# Point mutations in a minibinder against a sugar-phosphate isomerase

The target is an RpiB/LacA/LacB family sugar-phosphate isomerase.

Target sequence: MVIILGADHGGYHLKEDLVKYFESQSIPFLDFSAPELDPKDDYPPIAFRVGEEVVKKNAKGILICGSGIGISIAANKVRGVRAAPLKSVTEVILARLHNDLNILCFNGLEFEKEAEEALLKGNYQNLLSLKPRKRTGHEVIPLVEAFLNTPFEGGRHQKRVSYIENYEKS

Starting binder sequence: MTPEERRIRERMAKVRIPFPPDMAKLDLDFDDPESRARTPRERELARHYRMAADLFPGPVGRRMFREYYEAKVARLRQ

Here is the predicted structure of the unmutated complex.
Amino acid sequence: MVIILGADHGGYHLKEDLVKYFESQSIPFLDFSAPELDPKDDYPPIAFRVGEEVVKKNAKGILICGSGIGISIAANKVRGVRAAPLKSVTEVILARLHNDLNILCFNGLEFEKEAEEALLKGNYQNLLSLKPRKRTGHEVIPLVEAFLNTPFEGGRHQKRVSYIENYEKS
Amino acid sequence: MTPEERRIRERMAKVRIPFPPDMAKLDLDFDDPESRARTPRERELARHYRMAADLFPGPVGRRMFREYYEAKVARLRQ
């Protein structure tokens, strides 16, 4: 099985930690991210390219942007992609077992509790002034391992996945 | 360099394709990469080659990617 990676600038550092992990484990992969940190790159073309290759090769993908949300939305526009931004090993295992998730998405950045408080008060301008923390590879490696090692169960879950696939053809 | 070769070189630069060190020991049929695989690990590495090479289809693309691979593998043996 081959792993296909992509990240914009918001996910670049987390993606590089995963590259180091895969290299340390001699796990082969393809990386469609910018060759160096590009502060101006856009996540949708990266999501589209990775999504297309994942579906074409029947591979597994990992996509990272700042929030993980936008890159997941864009990836899901590619017919045959099943992508989600997930935060726990349990979520990853269930998505693999039941939903045949083929692209795992991560946020590359974490906002602190001050950012949450600003959002609850509706103060989005102060949110933009806060510098979020960059996530590290050790925070996500257990999720990546669950993603790569958990099979799709098939059976009744295959029928539900087929509804999504059929809708994409229409 | 032909215009086709230039386009392929540019496409090759847009993807990082690292080769695990044990690819240097892989007995690879470049026309049918998985055909000589005898172990699960050999099959994994051969499939990696095939999937990467498929990014650069056609006679020119296959030749250029093979040359890139052979250069990388030669460095692993040093």
């Amino acid at each position: 099985m081959v792993i296909i990676l992509g990240a914009d600038h918001g996910g670049y550092h987390l993606k590089e930690d995963l590259v180091k992990y895969f290299e340390s484990q001699s796990i082969p992969f393809l990386d469609f991210s910018a060759p160096e940190l590009d502060p101006k790159d856009d996540y949708p073309p990266i999501a589209f390219r990775v999504g297309e290759e994942v579906v074409k090769k029947n591979a597994k993908g990992i996509l990272i942007c700042g929030s993980g949300i936008g890159i997941s939305i864009a990836a899901n526009k590619v017919r045959g992609v099943r992508a989600a931004p997930l935060k726990s090993v349990t979520e990853v295992i269930l998505a693999r077992l039941h939903n045949d998730l083929n692209i795992l998405c991560f946020n590359g950045l974490e906002f602190e509790k001050e950012a949450e408080e600003a959002l609850l008060k509706g103060n989005y301008q102060n949110l933009l002034s806060l510098k979020p923390r960059k996530r590290t590879g050790h925070e996500v490696i257990p999720l990546v391992e669950a993603f790569l090692n958990t099979p799709f169960e098939g059976g009744r879950h295959q029928k539900r996945v087929s509804y999504i696939e059929n809708y994409e053809k229409s | 360099m032909t215009p086709e070769e230039r386009r392929i070189r540019e496409r090759m630069a847009k993807v990082r394709i690292p080769f695990p060190p044990d690819m240097a020991k892989l007995d690879l049929d470049f026309d049918d990469p998985e055909s000589r695989a005898r172990t699960p690990r050999e099959r994994e590495l051969a499939r990696h080659y095939r999937m990467a090479a498929d990014l650069f289809p056609g006679p020119v693309g296959r030749r250029m990617f093979r040359e890139y691979y052979e250069a990388k593998v030669a460095r692993l043996r040093q």

All structures and binding effects described here are computed predictions, not measurements.

## R41→I

The first variant places isoleucine at position 41, in the binder's third helix, where arginine hydrogen bonds to the backbone of target S26. Predicted binding is much weaker than for the starting design, which remains the baseline.

The variant cannot be placed reliably on the target, so its contacts are unknown. Isoleucine has neither the reach nor the side-chain donors of arginine, making loss of the bond to S26 a plausible cause.

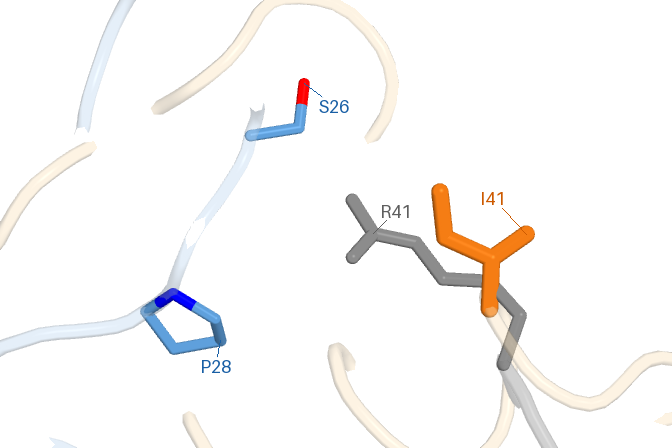
R41→I beside target S26 and P28, with the old side chain in gray, the new one in orange and target residues in blue. These views use one predicted model apiece and draw its polar contacts as dashes; the text counts only contacts that most of the models share.

## R41→D

Aspartate now replaces the same arginine, the binder's link to the backbone of target S26. This variant is expected to be a far weaker binder, and R41 stays.

Again no dependable complex emerges. Aspartate is polar, but it is short and cannot ordinarily donate a hydrogen bond to a carbonyl. Together, the two substitutions suggest that this position needs length, a donor or positive charge, without distinguishing among them.

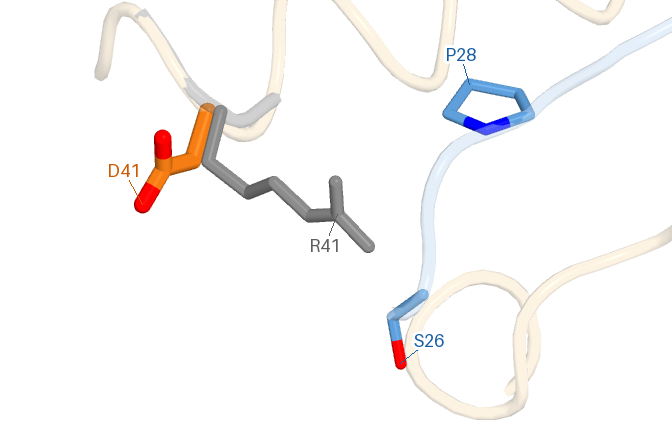
R41→D overlaid on the baseline's pose, with target S26 and P28.

## D54→I

Binder D54, also in the third helix, only grazes target K57. When it is mutated to isoleucine, predicted binding is sharply reduced, and the mutation is dropped.

The binding mode becomes uncertain, and so slight an original contact does not explain so large a loss. Aspartate may offer a longer-range attraction to K57, or may help the binder hold its shape.

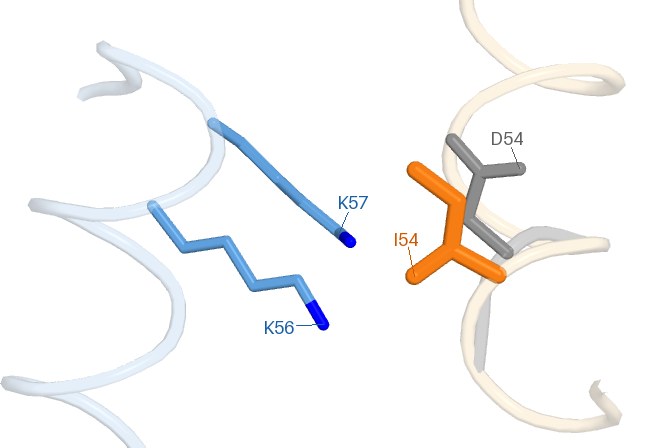
D54→I superimposed on the baseline's pose, near target K56 and K57.

## H48→F

This mutation exchanges H48, a third-helix residue resting against target P28, for phenylalanine. Predicted binding is much stronger, and the variant becomes the baseline.

F48 keeps the contact with P28 and extends to target V2, F29 and L30, while binder L55 also gains contact with L30. These target residues form a nonpolar patch across strands and an adjoining loop. A hydrocarbon ring probably suits it better than histidine, whose nitrogens are costly to withdraw from water without hydrogen-bonding partners.

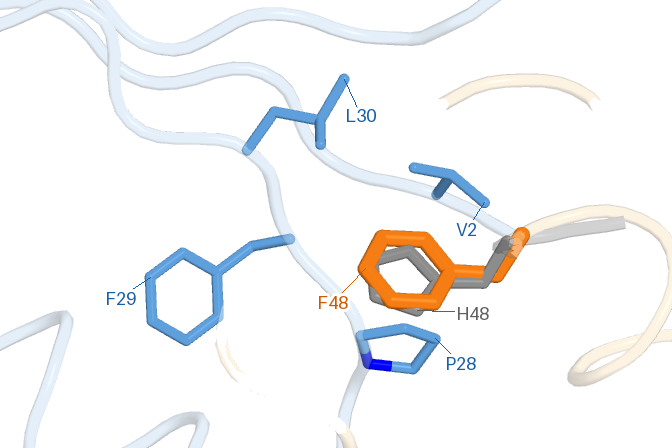
H48→F with target V2, P28, F29 and L30.

## E44→K

One helical turn from F48, binder E44 hydrogen bonds to the backbone of target M1 and lies against P28. Lysine reverses its charge. The result is far weaker predicted binding, so the baseline keeps glutamate.

K44 makes only a glancing contact with M1. Besides giving up the old interactions, it may be repelled by the target's amino terminus or by the binder's own R41 and R47. This variant alone cannot separate the effect of charge from that of the lost contacts.

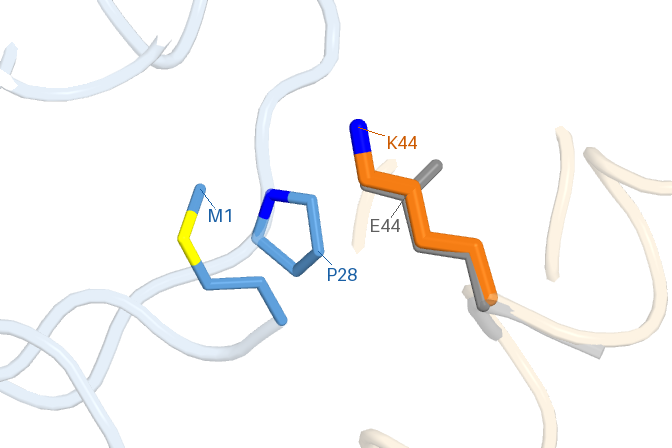
E44→K next to target M1 and P28.

## P18→Y

In the binder's strand, P18 sits against target F29, and this variant substitutes tyrosine. Predicted binding is improved, and Y18 joins F48 in the baseline.

The tyrosine side chain hydrogen bonds to the backbone of target E23, and the residue contacts E23, S26, I27 and F29. A main-chain hydrogen bond with F29 also appears, consistent with the amide hydrogen that tyrosine has and proline lacks. Elsewhere, binder R16 shifts its packing from target D31 to F29, and binder E44 loses contact with P28. Better strand pairing and the larger side chain may both contribute to the gain.

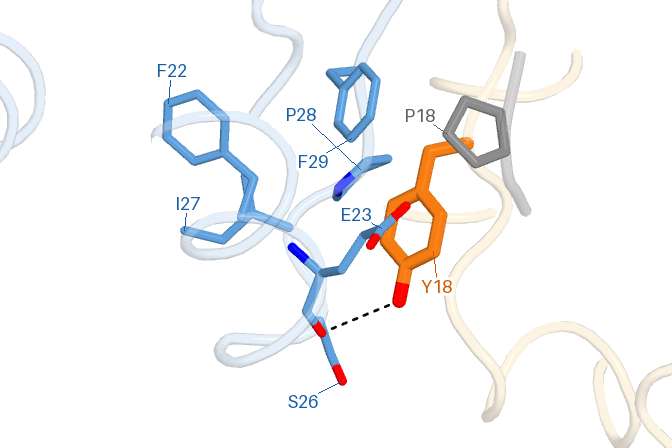
P18→Y among target F22, E23, S26, I27, P28 and F29.

## R47→E

Glutamate replaces R47, a third-helix residue in marginal contact with target K57. Predicted binding is essentially unchanged, and the mutation is not carried forward.

E47 merely brushes target M1. An acid near a lysine might seem attractive, but no salt bridge forms, and the position appears too peripheral for its charge to matter much.

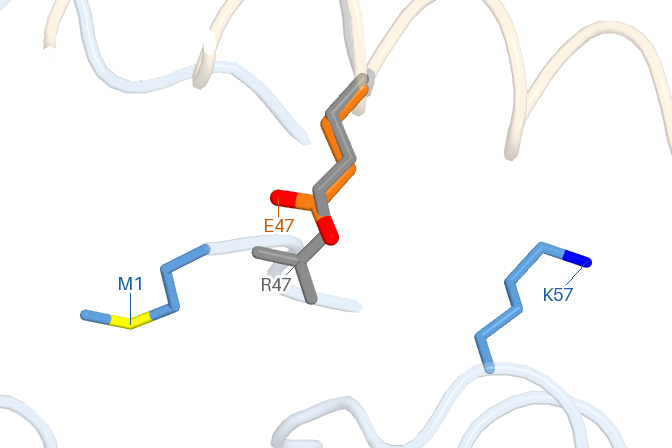
R47→E with target M1 and K57.

## R11→E

R11, in the binder's first helix, has no persistent contact with the target. Changing it to glutamate leaves predicted binding about where it was, and the baseline stands.

The new side chain comes just within reach of target R49. Binder R16 loses its contact with F29, and binder E44 its hydrogen bond to M1. Either these interactions contribute little or the small changes offset one another.

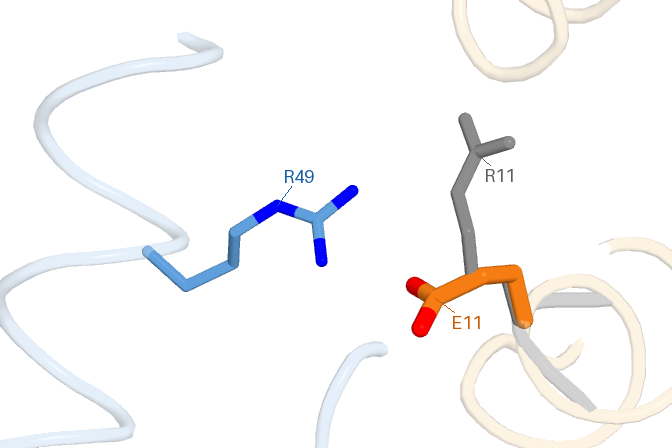
R11→E and target R49.

## L26→F

The next variant introduces phenylalanine at binder L26, a loop residue that does not consistently touch the target. It is expected to bind about as well as the baseline, which retains leucine.

F26 likewise finds no lasting partner, so its larger surface presumably adds nothing to the interface. The bond between binder E44 and target M1 again disappears without evident cost.

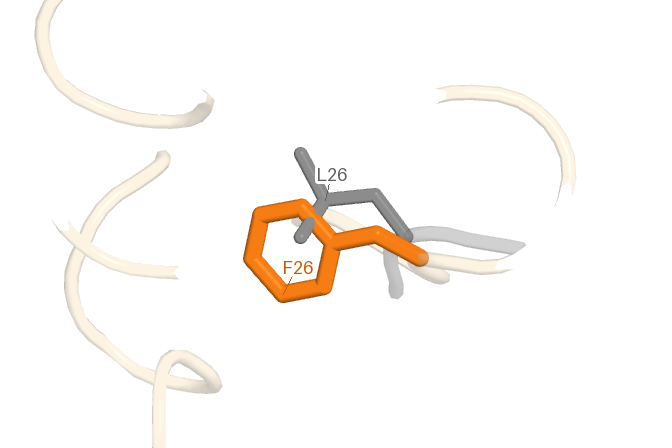
L26→F, with no target residue near enough to be drawn.

## F48→L

Binder F48 covers target V2, P28, F29 and L30, and here becomes the smaller, aliphatic leucine. There is little change in predicted binding, and F48 is kept.

L48 reaches only V2 and P28. The backbone of binder M51 loses its hydrogen bond to target K57, and binder L55 parts from L30. In exchange, binder E44 regains P28 and binder R47 bonds to the backbone of target N58. These gains may compensate, but the result also suggests that hydrophobicity matters more than aromaticity at position 48.

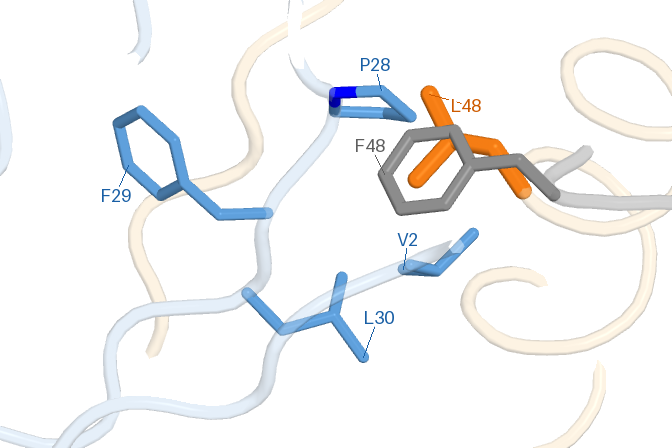
F48→L against target V2, P28, F29 and L30.

## R16→Q

R16, in the binder's strand, forms salt bridges with target E16 and D31, contacts V19 and F29, and pairs with D31 through the main chain. It also lies close to the like charge of target K15. With glutamine in its place, predicted binding holds steady, and the baseline is unaltered.

Q16 preserves the main-chain bond, adds hydrogen bonds to the backbones of target D31 and S33, and touches P35. These interactions, with relief from repulsion by K15, plausibly balance the lost salt bridges.

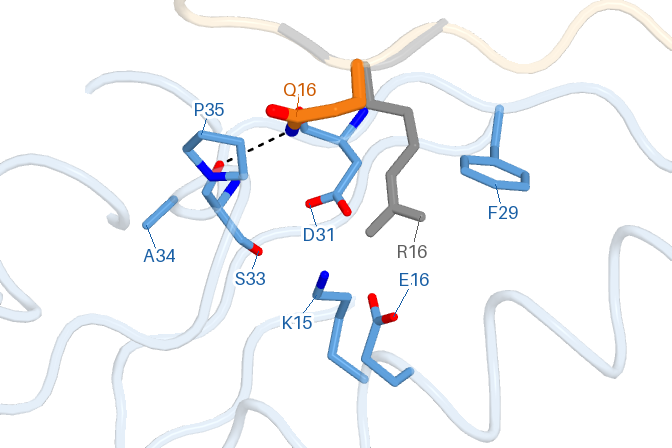
R16→Q with target K15, E16, F29, D31, S33, A34 and P35.

## E44→L

In the current baseline, binder E44 meets the target through its hydrogen bond to the M1 backbone. Mutation to leucine has no appreciable effect on predicted binding and is not adopted.

L44 rests against M1 instead, so the hydrogen bond appears replaceable. Since both an acidic and a nonpolar residue are tolerated, the earlier loss with lysine more likely reflects its positive charge, although that comparison predates Y18.

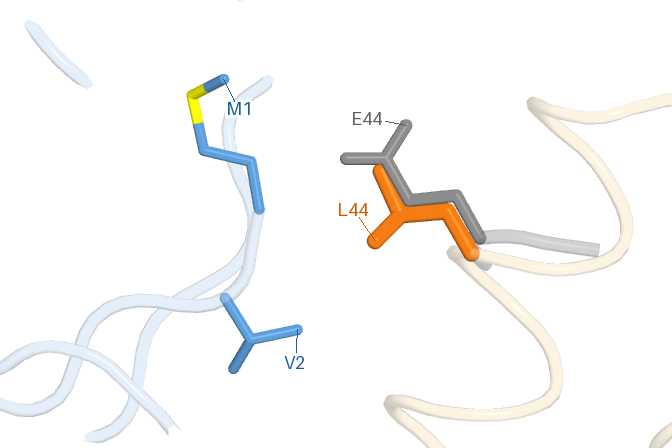
E44→L beside target M1 and V2.

## F48→D

Aspartate takes the place of binder F48, the ring lying over target V2, P28, F29 and L30. Predicted binding is greatly reduced, and phenylalanine remains.

D48 retains only P28, and binder R41 loses its hydrogen bond to target S26. A short carboxylate probably leaves the nonpolar patch uncovered while shedding water with no partner in return. This reading fits the whole series, in which phenylalanine and leucine fare better than histidine or aspartate.

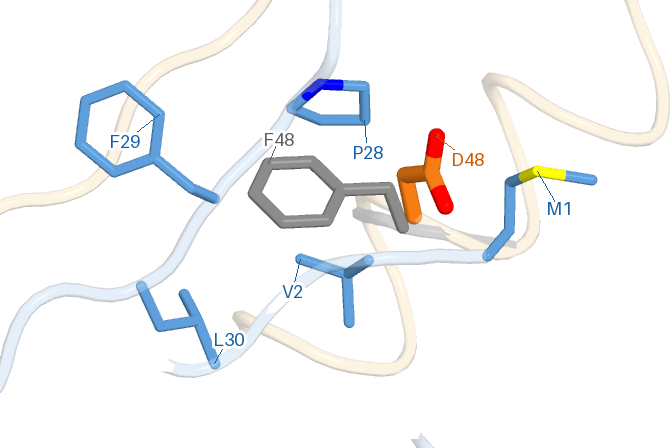
F48→D with target M1, V2, P28, F29 and L30.

## V15→A

Binder V15, in the loop just before the strand, leans on target F32. Shortened to alanine, it gives a variant that is expected to be a weaker binder, so valine is retained.

A15 still touches F32, and the identity of the partner therefore does not explain the loss. A methyl group presumably buries less of the aromatic ring than branched valine does.

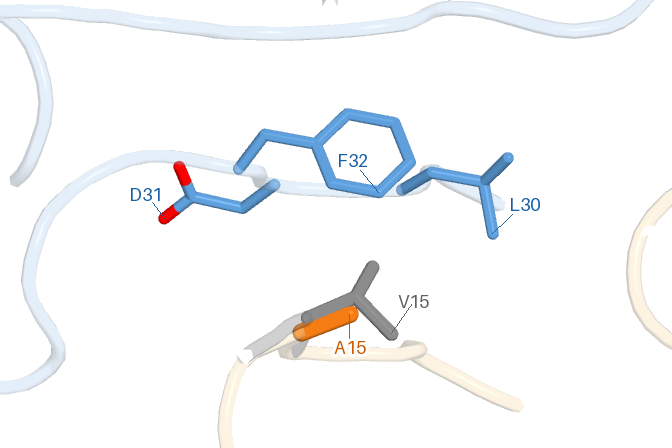
V15→A near target L30, D31 and F32.

## R16→L

This mutation puts leucine at binder R16, which forms salt bridges with target E16 and D31 and lies along V19 and F29, near K15. Predicted binding is weaker, and the baseline keeps arginine.

L16 maintains the main-chain bond with D31 and lies against that residue, but the other contacts are gone. Glutamine also gives up the salt bridges, yet supplies side-chain hydrogen bonds in their place. Leucine cannot, which suggests that this site needs polar interactions, whether charged or neutral.

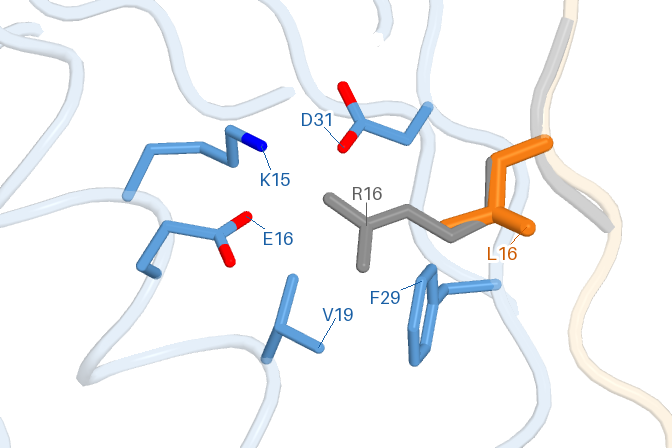
R16→L with target K15, E16, V19, F29 and D31.

## The final design and what the target favors

The best design carries H48→F and P18→Y. Its predicted binding is much stronger than that of the starting design, and its interface is modelled with confidence.

Final binder sequence: MTPEERRIRERMAKVRIYFPPDMAKLDLDFDDPESRARTPRERELARFYRMAADLFPGPVGRRMFREYYEAKVARLRQ

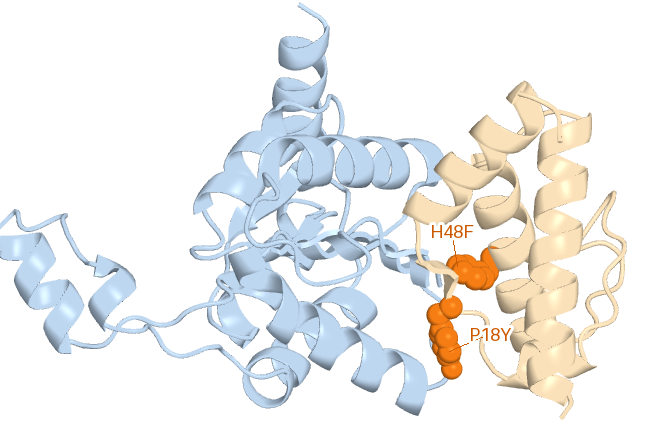
The whole final complex, with the target in pale blue, the binder in pale orange and the side chains from P18→Y and H48→F as orange spheres.

The predictions favor a binder that pairs a strand with target F29 and D31 and covers the neighboring nonpolar surface with a helix. In that helix, position 48 calls for a sizeable hydrophobic residue, phenylalanine or leucine, over target V2 and P28. In the strand, tyrosine at 18 offers both backbone pairing and broad side-chain contact, while position 16 suits a long hydrogen-bonding residue such as arginine or glutamine. Valine at 15 is preferred to alanine against target F32. Binder I17, P20, M51 and L55 complete the modelled packing, though no variant tests them.

The predictions also favor keeping binder R41, which reaches the backbone of target S26, and binder D54, whose role is unexplained. They disfavor histidine or aspartate at 48, lysine at 44, leucine at 16 and proline at 18. The substitutions at binder positions 11, 26 and 47, at or beyond the rim of the interface, make little predicted difference.